Side chains at a nanobody interface with a DUF3572 protein

An aspartate stood out among the leucines and alanines of a largely helical site on the target, a DUF3572 domain-containing protein from Devosiaceae.

Target sequence: MRDRVDTQELLAVGDACLSWLAADVNELERFMALAGYSPQRLRESVGTRALAEGLVDYFGRHEALLLAMCANAGLDVNRVMRLWHGLNPQS

Starting nanobody: EVQLLESGGGLVQPGGSLRLSCAASGFFFFLVGMSWVRQAPGKGPEWVSGIGPFGGLIYYARSVKGRFTISRDNSKNTLYLQMNSLRAEDTAVYYCARGFIRAGPGGTRIVIDYRGQGTLVTVSS

Co-folded model of the target and the binder:
């Protein structure tokens, strides 16, 4: 199931997620603390599938953030939730 | 202090190519989406292209799609615009800008909060 999650779609959603967090430094710091990213490690990880997966997971577990981000980015919440479920089939 | 410094403009014949560069400093370049905006003589500004921090979201104005390629190198804090098959109507001052277009409930909107001083591109025979 995890290998069926499209990398291009993940990276595009990762762009929207990170762009949202970059506008709210407190939320960005919460993501970094939870996911174990220092500023340097975050910089090195931008553009990677691993960071995109971490971002999708973060937003998937925080419904209010997910809805706000999708509305602002013009993303279909249901498609993002399908990505999240693809990454977390047992959650 | 935020700085965006464009370079690579010049005079080129129709059908030619140019590569624009933008050196960014004073902010965390890797966290933000970037755009190119151009302004032709006597006209209002026109958004040309935008790219997200991952390079996963890339958008082009219809007038340049297929001819222009936006890219970025986060390790060098640099934004690029490769312009091919140039036409007279591409003549403009090209600005590097912080921010890019997003879709929203009221349609497309531009979220740009800073731009450089620009580099002139002239396409003339």
């Amino acid at each position: 199931m995890r290998d069926r999650v499209d990398t291009q779609e993940l990276l595009a959603v990762g762009d929207a997620c990170l762009s949202w967090l970059a506008a709210d430094v407190n939320e960005l710091e919460r993501f970094m603390a939870l996911a174990g990213y220092s500023p340097q490690r975050l910089r090195e990880s931008v553009g990677t599938r691993a960071l995109a997966e971490g971002l999708v997971d973060y937003f998937g577990r925080h419904e209010a953030l997910l809805l706000a981000m999708c509305a602002n980015a013009g993303l279909d919440v249901n498609r993002v939730m399908r990505l999240w479920h693809g990454l977390n089939p047992q959650s | 202090e935020v700085q965006l410094l464009e370079s690579g403009g010049g005079l080129v014949q129709p059908g030619g190519s140019l590569r624009l560069s933008c050196a960014a400093s004073g902010f965390f370049f890797f966290l933000v989406g970037m755009s190119w905006v151009r302004q032709a003589p006597g006209k209002g500004p026109e958004w040309v292209s935008g790219i997200g921090p991952f390079g996963g979201l890339i958008y082009y104005a219809r007038s340049v799609k297929g001819r222009f390629t936006i890219s970025r190198d986060n390790s060098k804090n640099t934004l690029y615009l490769q312009m091919n098959s140039l036409r007279a109507e591409d003549t403009a001052v090209y600005y590097c800008a912080r921010g890019f277009i997003r879709a929203g409930p009221g349609g497309t909107r531009i979220v740009i909060d800073y731009r450089g001083q620009g580099t002139l591109v002239t396409v003339s025979s």

Numbering runs sequentially along each chain. Every structure and binding outcome here was computed rather than measured.

Initially, that aspartate, Asp15, hydrogen-bonded to the binder's CDR2 backbone. Binder Phe54 lay among target Leu11, Leu18, Val46 and Leu51, while Phe30 in CDR1 rested against target Leu42, Arg43 and Val46.

The first variant, V32H with G56L, scored far above the start and became the running best. In CDR1, His32 reached target Ala22, whereas valine had lacked a steady partner. In CDR2, Leu56 kept the backbone bond to target Asp15 and added nonpolar contact with Leu11. Either larger side chain may have helped by covering more surface.

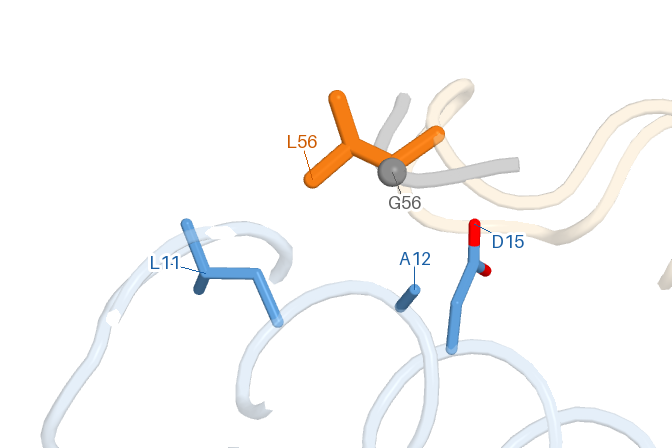
G56L is shown with the old residue gray, the new one orange, and target Leu11, Ala12 and Asp15 blue. In every panel, a dashed line is a polar contact in that particular model; the text follows the consensus of the predictions, so the two can differ.

F54S with L56I made a far poorer predicted binder. Ser54 added a hydrogen bond to target Asp15 but gave up the ring's hydrophobic contacts, probably a costly trade. Ile56 still touched target Leu11 but lost its backbone bond to Asp15.

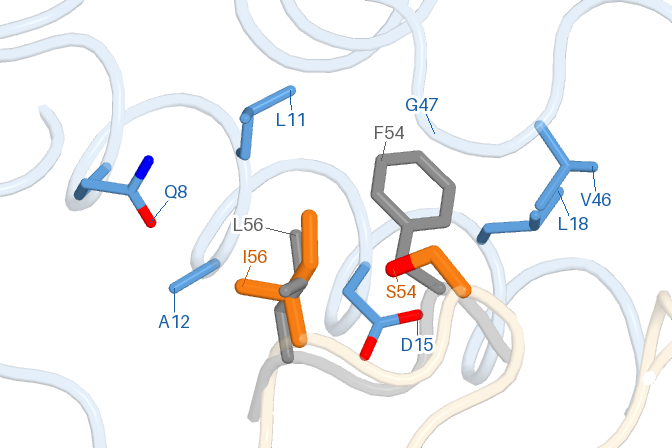
F54S and L56I are shown with target Leu11, Asp15 and Leu18.

With H32Y and Y59W, predicted affinity fell sharply. Tyr32 retained contact with target Ala22. In CDR2, Tyr59 had hydrogen-bonded to the backbone of target Ala73, which tryptophan only grazed, suggesting that the tyrosine hydroxyl mattered.

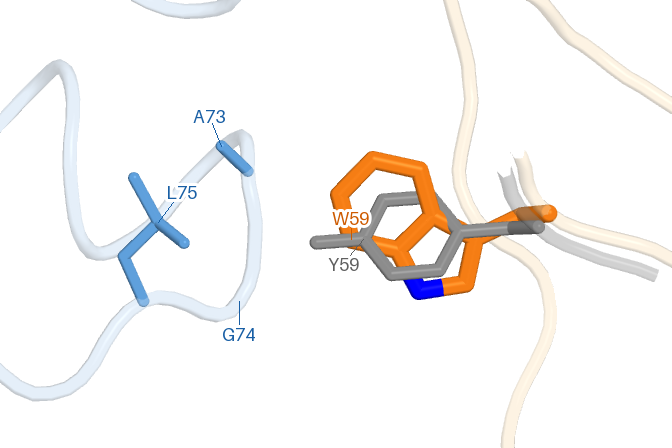
Y59W appears beside target Ala73, Gly74 and Leu75.

F30L with F54L scored far below the running best. Both rings had lain against hydrophobic target residues, including Val46, and leucine may have been too small to replace them. The variant could not be placed reliably, leaving its contacts unknown.

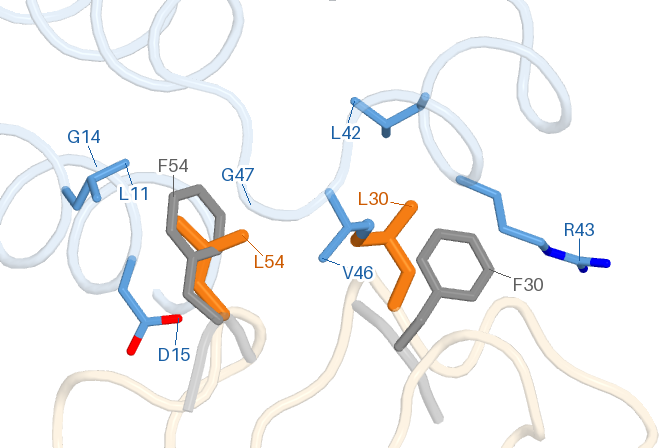
F30L and F54L appear with target Leu11, Leu42 and Val46.

F54V with F100I was also a much poorer predicted binder, with no dependable placement. Phe100 in CDR3 had only brushed target Ser19 and Asn72, so shrinking the well-surrounded Phe54 to valine seemed the likelier cause.

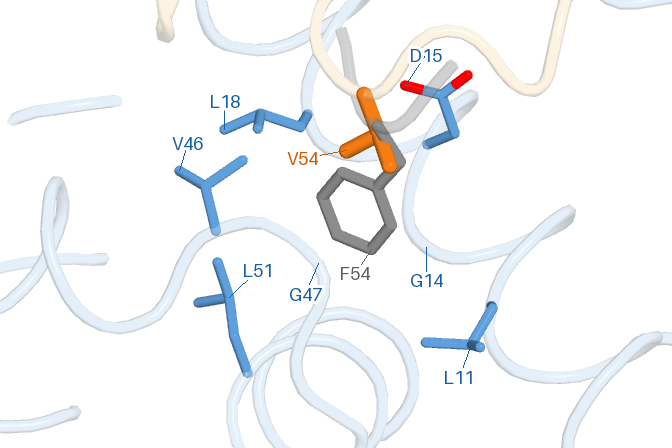
F54V is drawn with target Leu11, Leu18 and Val46.

After H32L and F54H, the modelled interface deteriorated badly, and the binding geometry was uncertain. Leucine replaced the ring beside target Ala22, while His54 offered a smaller, more polar ring that plausibly suited the target's leucines less well.

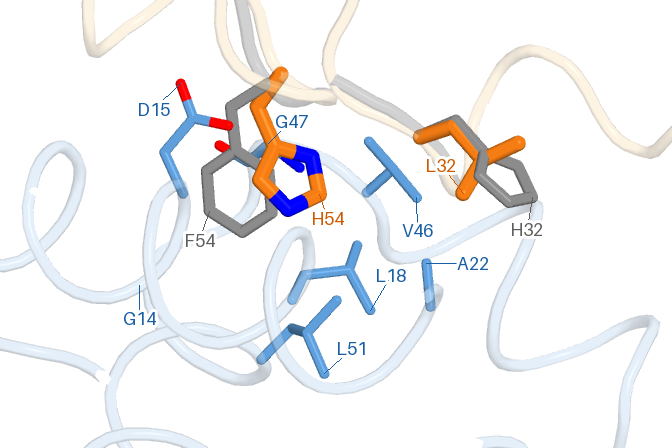
H32L and F54H are overlaid on the earlier pose near target Leu18, Ala22 and Val46.

F28H with L57A lowered predicted affinity steeply. Either ring at CDR1 position 28 only skimmed target Arg43. In CDR2, Ala57 kept the backbone bond to target Asp15 but no longer reached Ala16, and binder Tyr59 lost its hydrogen bond. The longer leucine may have braced this region.

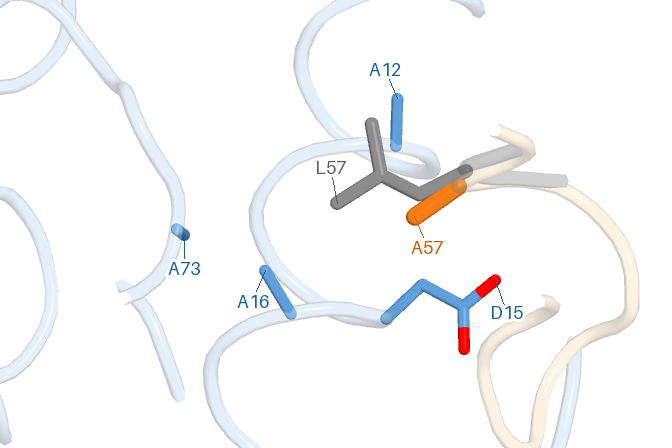
L57A is shown beside target Ala12, Asp15 and Ala16.

F28Q with H32I scored far below the running best. Gln28 lost the faint contact with target Arg43, Ile32 scarcely reached target Ala22, and binder Pro53 came away from target Asp15. Branched isoleucine perhaps fitted less well than flat histidine.

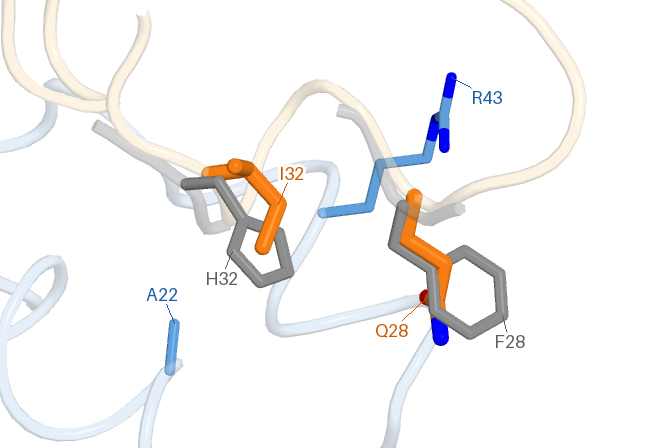
F28Q and H32I appear with target Ala22 and Arg43.

G52L with F54S gave a far poorer predicted binder. Leu52 in CDR2 pressed against target Asp15, which glycine had hardly touched, and Ser54 lacked the ring's packing. The binder shifted, and its residues 55 to 57 lost their backbone bonds to Asp15, possibly through crowding.

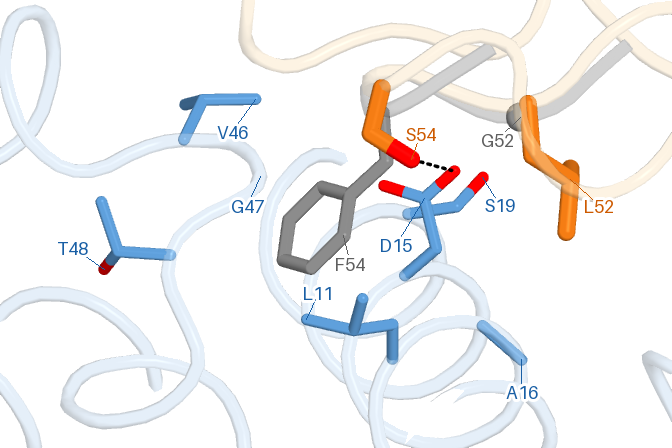
G52L and F54S are drawn with target Asp15, Ser19 and Val46.

With F54S and T108I, predicted affinity fell heavily, and no trustworthy arrangement emerged. Thr108 in CDR3 had made no lasting target contact, which pointed toward the missing ring as the cause.

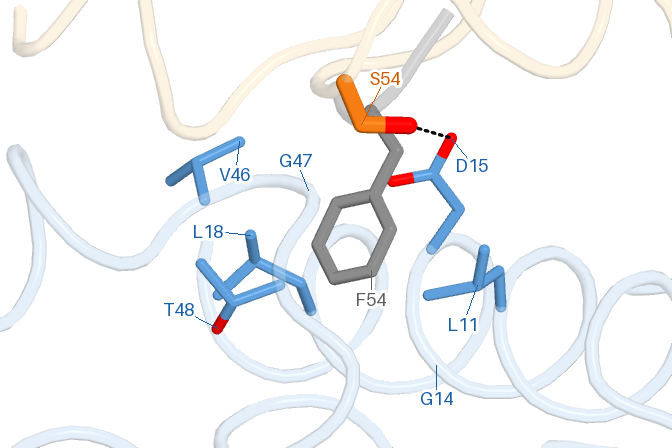
F54S appears near target Leu11, Asp15 and Leu18.

F54M with R102T scored far lower, again without a reliable placement. Arg102 in CDR3 had only skirted target residues 71 to 74. Methionine is hydrophobic, but its flexible chain may have been a poor substitute for a rigid ring.

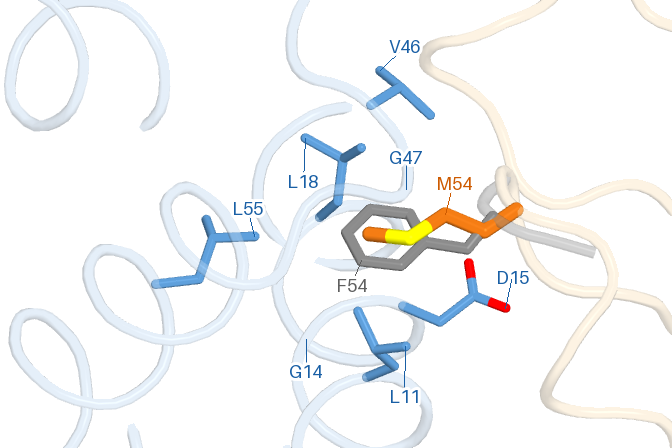
F54M is shown with target Leu18, Val46 and Leu55.

L31A with I101T was a better predicted binder and became the running best. In CDR1, Leu31 had touched target Leu42, whereas alanine met target Leu18. In CDR3, Ile101 had lacked a steady partner, but threonine, with its hydroxyl, hydrogen-bonded to both the backbone and side chain of target Asn72. New backbone bonds also joined binder Gly33 to target Ser19 and binder Phe100 to Asn72. Binder Phe28 gained target Pro39, while binder Phe30 lost target Val46. The added polar contacts plausibly helped, although neither edit was tested alone.

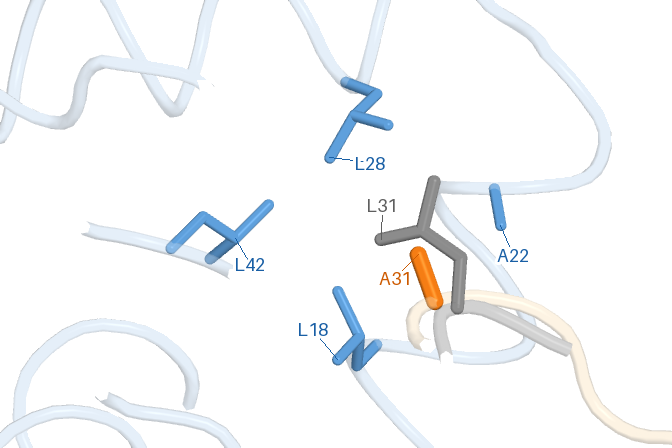
L31A is drawn with target Leu18, Leu28 and Leu42.

P53T with F54L scored far below this new running best, and its contacts could not be established. Pro53 in CDR2 had rested on target Asp15, Leu18 and Ser19. Replacing it may have loosened the loop just as the neighbouring aromatic ring was removed.

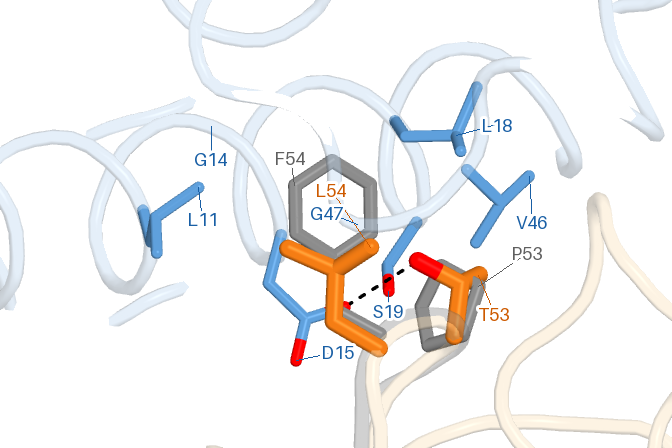
P53T and F54L appear with target Asp15, Leu18 and Ser19.

Under F54S and R102I, the modelled interface deteriorated greatly. Ser54 bonded to target Asp15 but kept only Val46 among the ring's packing partners. Arg102 had shared a backbone bond with target Asn72 and touched Ala73 and Gly74, while isoleucine retained only Ala73. Both loops thus lost contacts.

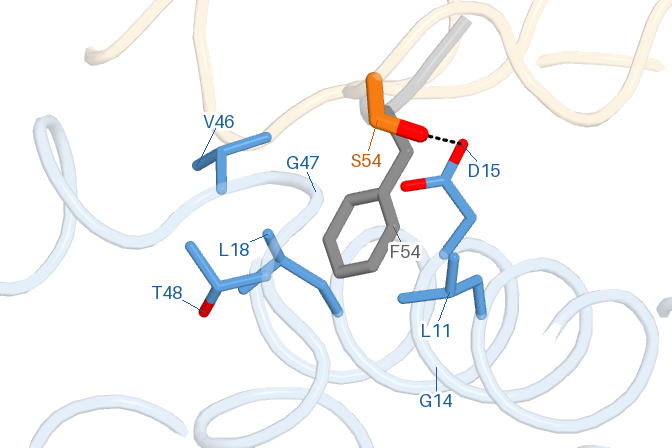
F54S is shown near target Asp15, Val46 and Gly47.

P53T with G55H was a far poorer predicted binder, with no settled orientation. Binder Gly55 had only grazed target Asp15, but proline's rigidity and glycine's backbone freedom may together have shaped the turn presenting Phe54.

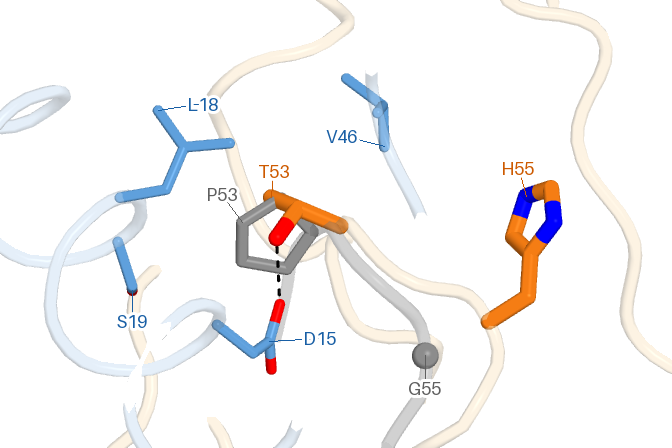
P53T and G55H are drawn with target Asp15, Leu18 and Ser19.

With F54S and I110F, predicted affinity fell. Either residue at CDR3 position 110 hardly met target Asn72. Serine again forfeited the ring's packing, the binder shifted, and its Leu56 and Leu57 lost their backbone bonds to target Asp15. The contacts did not explain why this drop was milder than in other Ser54 variants.

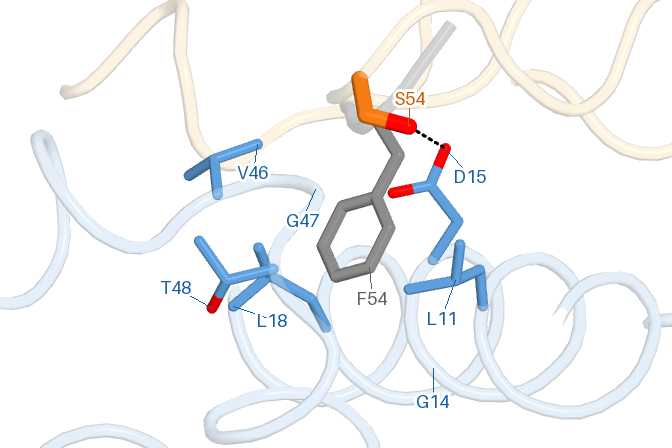
F54S appears beside target Asp15, Leu18 and Val46.

G33D with L56R scored below the running best. In CDR1, Asp33 gave up glycine's backbone bond to target Ser19 and brought a negative charge near target Asp15, probably causing repulsion. Arg56 preserved leucine's contacts and also lay against Asp15, but hydrogen bonds to target Asn72 and Ala73 were lost elsewhere.

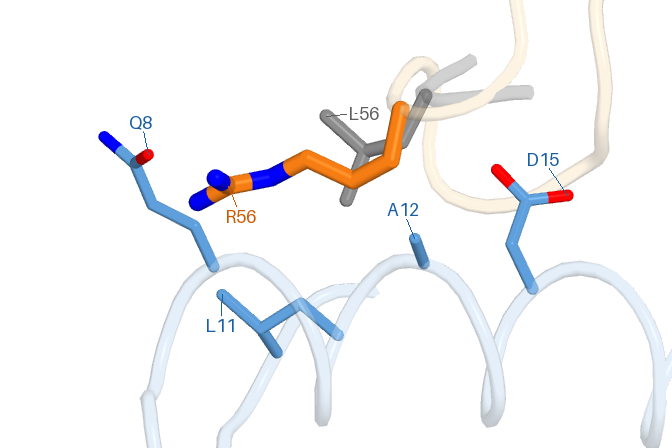
L56R is shown with target Gln8, Leu11 and Asp15.

The best design overall carried V32H, G56L, L31A and I101T. It was a far better predicted binder than the start, with a confidently modelled interface.

Final sequence: EVQLLESGGGLVQPGGSLRLSCAASGFFFFAHGMSWVRQAPGKGPEWVSGIGPFGLLIYYARSVKGRFTISRDNSKNTLYLQMNSLRAEDTAVYYCARGFTRAGPGGTRIVIDYRGQGTLVTVSS

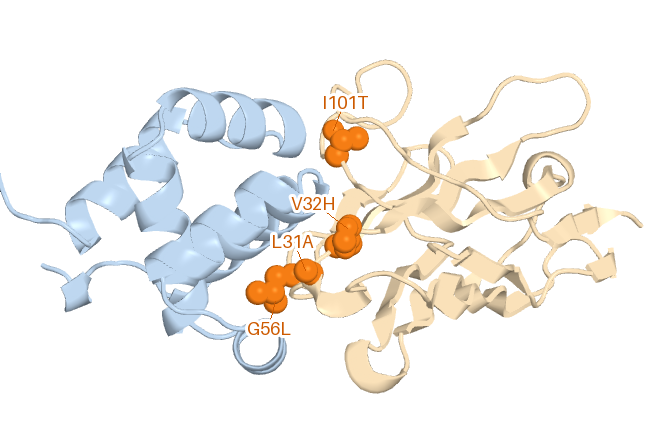
The final complex shows the target pale blue, the binder pale orange, and the side chains changed by L31A, V32H, G56L and I101T as orange spheres.

Because edits came in pairs, preferences at single positions remained inferences. Most consistently, the predictions favored a large, nonpolar ring at binder position 54, set among target Leu11, Leu18, Val46 and Leu51. Every variant that replaced this phenylalanine scored lower. Around it, they favored a CDR2 backbone bonded to target Asp15, with glycines at 52 and 55, proline at 53 and leucines at 56 and 57.

In CDR1, they favored keeping Phe30, with a small residue at 31 and histidine at 32. Near target Asn72 and Ala73, they favored hydrogen bonds from binder Tyr59, Thr101 and the backbone of Arg102. The changes to avoid were smaller, polar or flexible replacements for Phe54, disruption of the turn around it, and negative charge close to target Asp15.